# Antibody substitutions against a Pseudomonadota aldehyde-activating protein

The target is an aldehyde-activating protein from Pseudomonadota: MSNRLAACSCGQLTAQVSGDPVRVSICHCLACQRRTGSVFGQQARFYRKDVAIAGDSTVYVRVGDEGSRVKFHFCPTCGATVYYEPEGLEAFVAIPVGAFADPSFPAPSVSVYEERKHGWVVVPEGAEHFA

The starting antibody Fv, numbered sequentially along each chain: VH: QVQLVQSGSEVKKPGASVTVSCKASGYNFTFYLLHWVRQAPGQGLEWIGWILFNYDATNYGQKFEDRVSMTRETSISTAYMELRSLRSDDTAVYYCLTTDFLGVVPLHYWGQGTLVTVSS VL: DIQMTQSPSTLSASVGDRVTITCRASQTVSVLLAWYQQKPGKAPNILIYKAKRLQNGVPARFSGGGSGTEFTLTISGLQPDDFATYYCQQSSKDSWTFGQGTKVEIK

The two are predicted to dock like this:
């Protein structure tokens, strides 16, 4: 049994999760780099019925290079993104792992868009790699 | 190489159940969706649902929700689809196929198909 | 469910022709649309995903277009291997729906 809480910086927007993540991934695409202000995006995906959202969010809809859409929910007060919803996978919710503020969170098993990876970034051993 | 190998053809009577298996070989199949799709003779394709190997999580097409069960046995990399209360219009070739559930990885493999015939 | 309607149902064409198949969705599917080719007795093969992306190994004469509710598959310079049935398929809202199919036949 795992119970974890993801939160924005000010604490008002939260995602309470039960159970383990379905998949933990690193995304090196430039859109994820720009959105996070970091050198990659890092997220866990949960079954939606295992996630309870509380607090207020603002939604930003990102249209990717290929036209696919993702709804990002961020705190209107402090700006931190707590969860997001890729179009076409509505049974699942994605949560940035950093929002859990928990260094024991499970390691990523998948690394995608590695053609855009910063050369000095080292991906965890055992993760499946994709260009 | 990634392969999906399905169980052999079945002949059933109306009212019976059938289970079709799909054995995956290759690495990391437990992280991907496995779909079931059927095709009645001379007809188009019809999505039945998907199962996620890592979790016992399923999503069924509305038409099938009351009659279908999808399961998996991860230790032998095998998925199962059971269709209950068979009718003659369930006669079809049943396919399994695997995809990445984000659509980010261009992974797309089909099984060879399993003919299920429902006749009295 | 989102209904997918293909037109035409059957298309007669000659080798070298440019053919276009249309797929219409009953509500928006954004770009979450794929095209498949199926030959008799075989499982379908994906050609196009996310409306316009060509699957690896698929010849460049295949192209996809559209978004929202209106989509096209175009074959530029039809080859003998292209006489088959083509299906569109949407993947929005966690469920899949296929179009009814378009059979491309030798004229």

Every structure here is computed rather than measured, and each reported effect reflects how a prediction model rates the interface.

## 1. Heavy F101W and light R53D

Predicted affinity falls sharply, and the starting design remains the baseline. Heavy F101, in CDR-H3, lies against target R23, R45, L89 and F92, while light R53, in CDR-L2, forms a salt bridge with target E66. The mutant cannot be placed reliably. Aspartate could repel E66 and tryptophan could crowd its neighbors, but their effects cannot be separated.

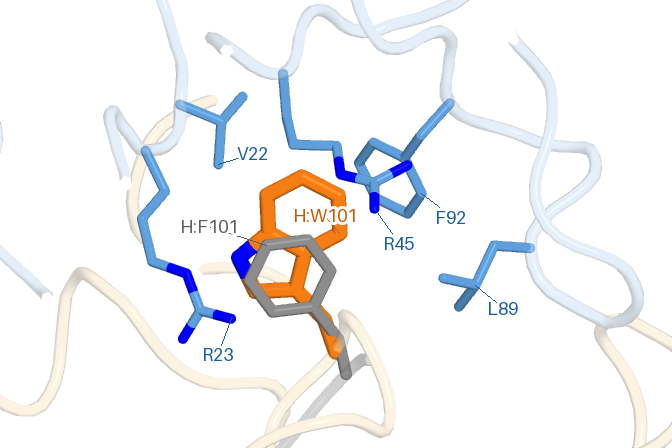
Heavy F101W with target V22, R23, R45, L89 and F92 (old side chain gray, new orange, target blue). In every panel, a dashed line is a polar contact in that particular model; the description keeps to bonds found in a majority of the models.

## 2. Heavy Y55F

The predicted effect is negative. In the baseline, this CDR-H2 tyrosine rests on target D20, P21 and V22 and hydrogen-bonds to the backbone of the first two. Phenylalanine lacks only the hydroxyl, so that group probably matters, although the mutant's pose is too uncertain to show what is lost.

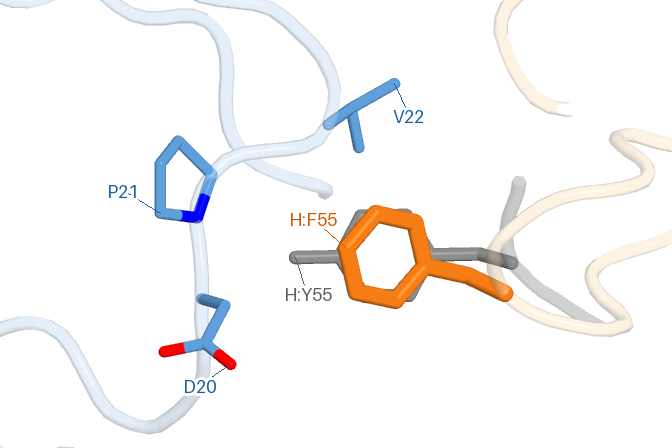
Heavy Y55F beside target D20, P21 and V22.

## 3. Light S92M

Predicted affinity rises, making this mutant the baseline. The CDR-L3 serine only grazes target G88, whereas methionine packs against target E87, and light D94 gains a backbone hydrogen bond to target E90. The longer, flexible side chain plausibly fills space along this target loop, since even glutamate offers nonpolar carbons to lean on.

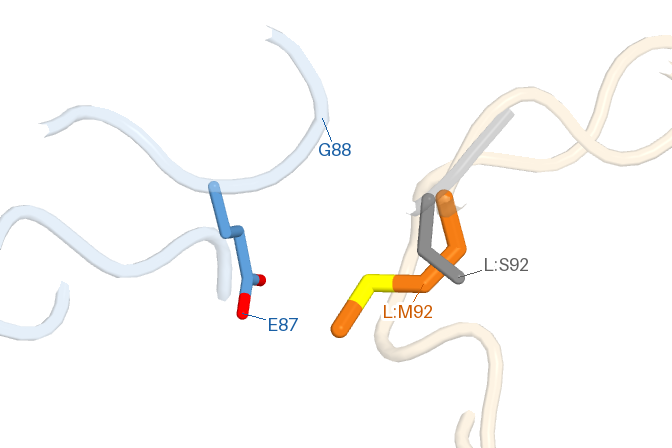
Light S92M beside target E87 and G88.

## 4. Heavy F101D and heavy V105E

The predicted effect is positive, and both CDR-H3 substitutions are kept. Heavy 101 gives up packing on target V22, R23, R45, L89 and F92, with aspartate just brushing R23. Heavy 105 leaves target F130, and heavy L102 shifts from target R45 to F130. Light D94 also loses a hydrogen bond to target A91.

These losses hardly explain a gain. An acidic residue may suit the nearby arginines better, though no new salt bridge appears.

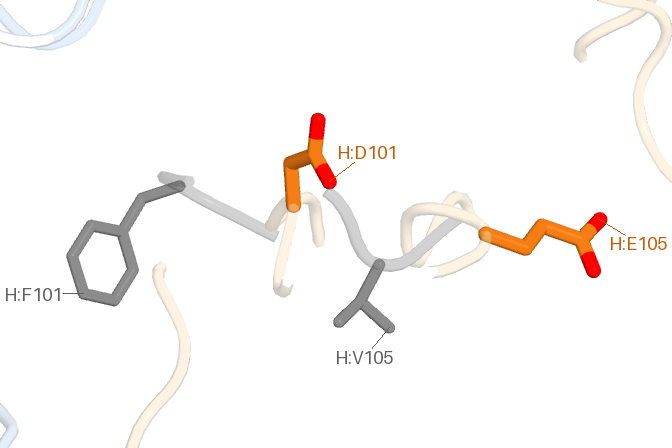
Heavy F101D and V105E, with the old binder laid onto the new pose and no target residue close enough to draw.

## 5. Heavy E105V

Predicted affinity is essentially unchanged, so the baseline keeps E105. Valine restores packing on target F130, which glutamate does not steadily touch, while heavy L102 loses contact with target R23. Because this reversion costs nothing evident, the previous gain probably comes mainly from heavy F101D.

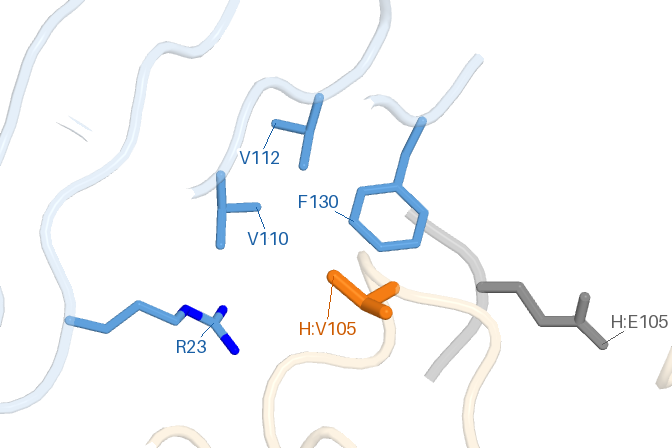
Heavy E105V with target R23, V110, V112 and F130, the old binder laid onto the new pose.

## 6. Heavy D101F and light M92E

The predicted effect is strongly negative, and the baseline stands. Heavy D101 had skimmed target R23 and light M92 had packed on target E87, but the mutant has no dependable pose. Glutamate beside E87 could be repelled, and restoring phenylalanine may undo the earlier gain. Either or both could be responsible.

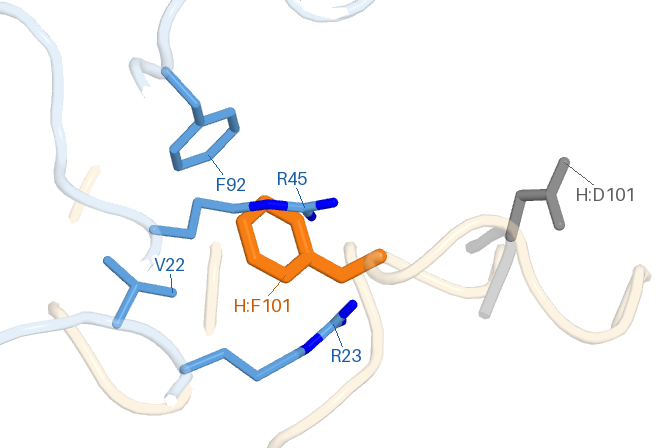
Heavy D101F with target V22, R23, R45 and F92, the mutant laid onto the earlier design's pose.

## 7. Heavy Y55W and light L32M

Predicted affinity falls steeply, and neither substitution is kept. In the baseline, heavy Y55 lies on target D20 and V22, and light L32, in CDR-L1, on target E87. The new contacts are unknown because the pose is uncertain. Tryptophan, like phenylalanine, lacks tyrosine's hydroxyl, and it is bulkier, but the methionine may also contribute.

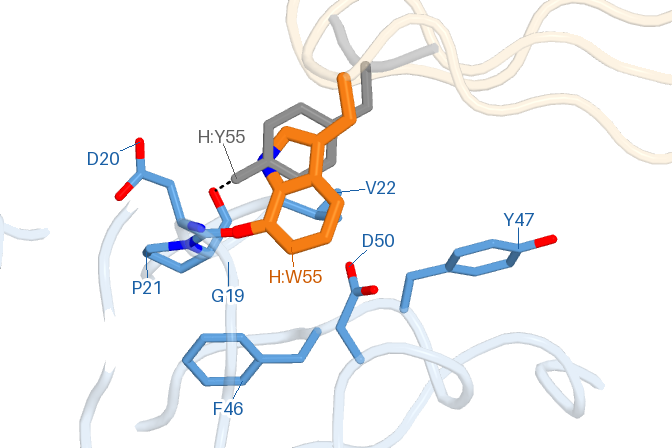
Heavy Y55W among target G19, D20, P21, V22, F46, Y47 and D50.

## 8. Heavy L52V and light L32Q

Here the predicted effect is negative, leaving the baseline in place. Shortening heavy L52 in CDR-H2 preserves contact with target F92 but loses target V22. Light Q32 still packs on target E87 and adds hydrogen bonds to it and target S68. Such bonds replace ones with water, so they may gain too little to offset the lost hydrophobic packing.

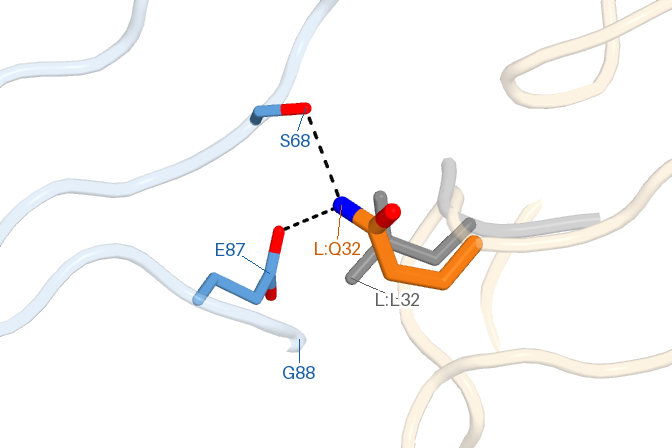
Light L32Q beside target S68, E87 and G88.

## 9. Heavy L107F

Predicted affinity falls, so leucine stays. Neither side chain at this CDR-H3 position steadily touches the target, and heavy Y32 even gains a hydrogen bond to target E128. The contacts do not explain the decline; the ring might alter how the loop is supported.

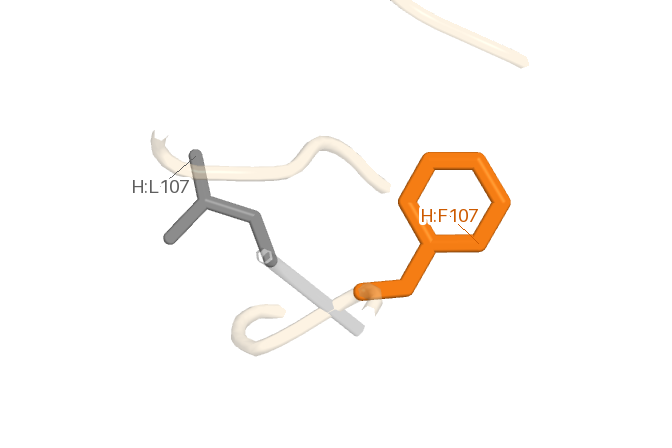
Heavy L107F, with no target residue close enough to draw.

## 10. Heavy N28S, heavy F53L and heavy D100N

The predicted effect is positive, and all three enter the baseline. Heavy 28 in CDR-H1 and heavy 53 in CDR-H2 make no lasting target contact before or after. In CDR-H3, neutralizing heavy D100 removes its salt bridge with target R23, leaving only a glancing contact, while heavy D101 gains a backbone hydrogen bond to R23. The loop may sit better this way, but no single substitution can be credited.

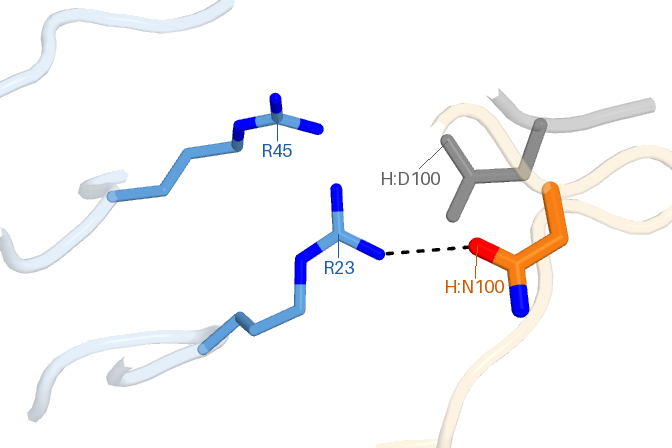
Heavy D100N beside target R23 and R45.

## 11. Light L32W and light M92R

Predicted affinity falls markedly, and the baseline is retained. Both old residues pack on target E87. Tryptophan adds a hydrogen bond to it and packing on target S68; arginine adds a salt bridge to E87 and a backbone hydrogen bond to target G88. Heavy D101 also pairs with target R23 and R45.

However, light K50 stops packing on target E66, and light D94 loses its backbone bond to target E90. Two large side chains at E87 may displace neighboring contacts.

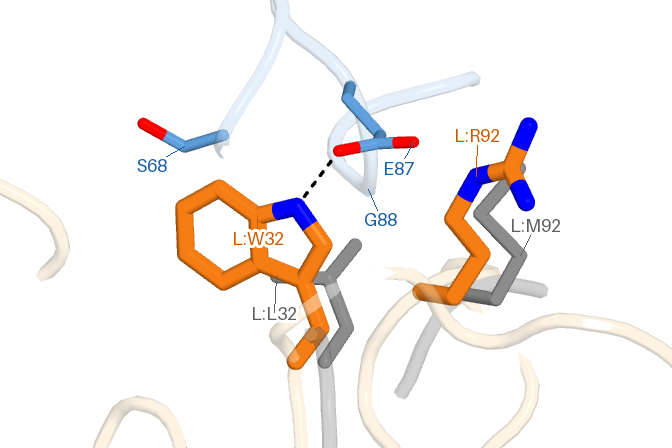
Light M92R and L32W with target S68, E87 and G88.

## 12. Heavy L102N, light L32M and light D94E

This mutant has a large negative predicted effect and is set aside. Heavy 102, in CDR-H3, keeps target F130 but loses target R23, and heavy V104 loses F130. Light 32 still packs on target E87. In CDR-L3, light E94 extends aspartate's contact with target E90 to L89 and A91. Polar asparagine may suit the aromatic F130 poorly, though its role is not isolated.

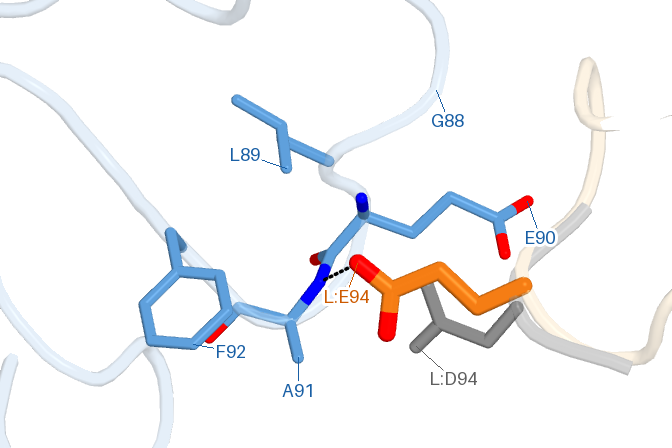
Light D94E along target G88, L89, E90, A91 and F92.

## 13. Heavy L102P and light D94E

Against the baseline, predicted affinity falls, and neither is adopted. Proline exchanges leucine's contacts with target R23 and F130 for target L89. Light E94 adds target A91 but remains near the like-charged target E90. Heavy D101 gains salt bridges with target R23 and R45, yet its backbone bond to R23 disappears, as does that of heavy G103 to target Y113. Proline may distort CDR-H3, although D94E is shared with the previous mutant and could also be costly.

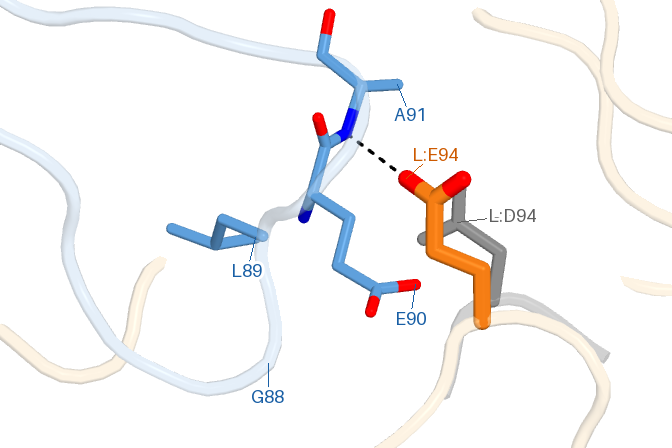
Light D94E along target G88, L89, E90 and A91.

## 14. Heavy L33F, heavy L107F and heavy H108E

The predicted effect is strongly negative, so the baseline holds. In CDR-H1, heavy F33 adds target L89 to leucine's contact with target F92. Heavy 107 and 108, in CDR-H3, stay clear of the target. Heavy D101 again trades its backbone bond to target R23 for salt bridges with R23 and R45. L107F was already unfavorable alone, so the other two are hard to judge.

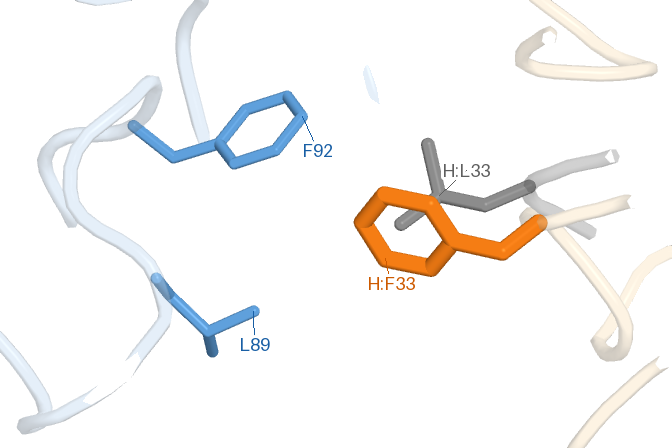
Heavy L33F beside target L89 and F92.

## The resulting design and the target's preferences

Mutant 10 is the best overall, carrying heavy N28S, F53L, D100N, F101D and V105E with light S92M. Its predicted affinity is far above the starting design's, and its modelled interface is moderately confident.

Its sequence is: VH: QVQLVQSGSEVKKPGASVTVSCKASGYSFTFYLLHWVRQAPGQGLEWIGWILLNYDATNYGQKFEDRVSMTRETSISTAYMELRSLRSDDTAVYYCLTTNDLGVEPLHYWGQGTLVTVSS VL: DIQMTQSPSTLSASVGDRVTITCRASQTVSVLLAWYQQKPGKAPNILIYKAKRLQNGVPARFSGGGSGTEFTLTISGLQPDDFATYYCQQSMKDSWTFGQGTKVEIK

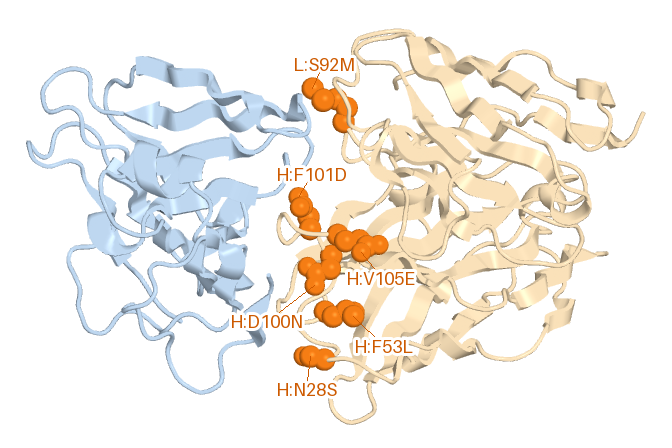
The final complex, with the target pale blue, the binder pale orange and side chains that differ from the start as orange spheres.

The predictions favor hydrophobic cover on the target's strands: heavy L33, W50 and L52 on F92, heavy L52 also on V22, and heavy L102 and V104 on F130. They favor tyrosine at heavy 55, which now hydrogen-bonds to target D50, and aspartate over an aromatic ring at heavy 101. Backbone bonds from heavy D101 and G103 to target R23 and Y113 hold CDR-H3, while heavy 105 accepts valine or glutamate.

On the target's acidic loops, the preferred model pairs basic light K50 and R53 with E66, surrounds E87 with light S30 and the nonpolar light L32 and M92, and bonds light D94 to E90 through the backbone.

The predictions disfavor phenylalanine at heavy 55 or 107. Evidence from combined substitutions also cautions against replacing light L32 or heavy L102, shortening heavy L52, lengthening light D94, or placing a charge at light 92. Extra salt bridges are no guarantee: those from heavy D101 to target R23 and R45 recur in mutants whose predicted affinity falls.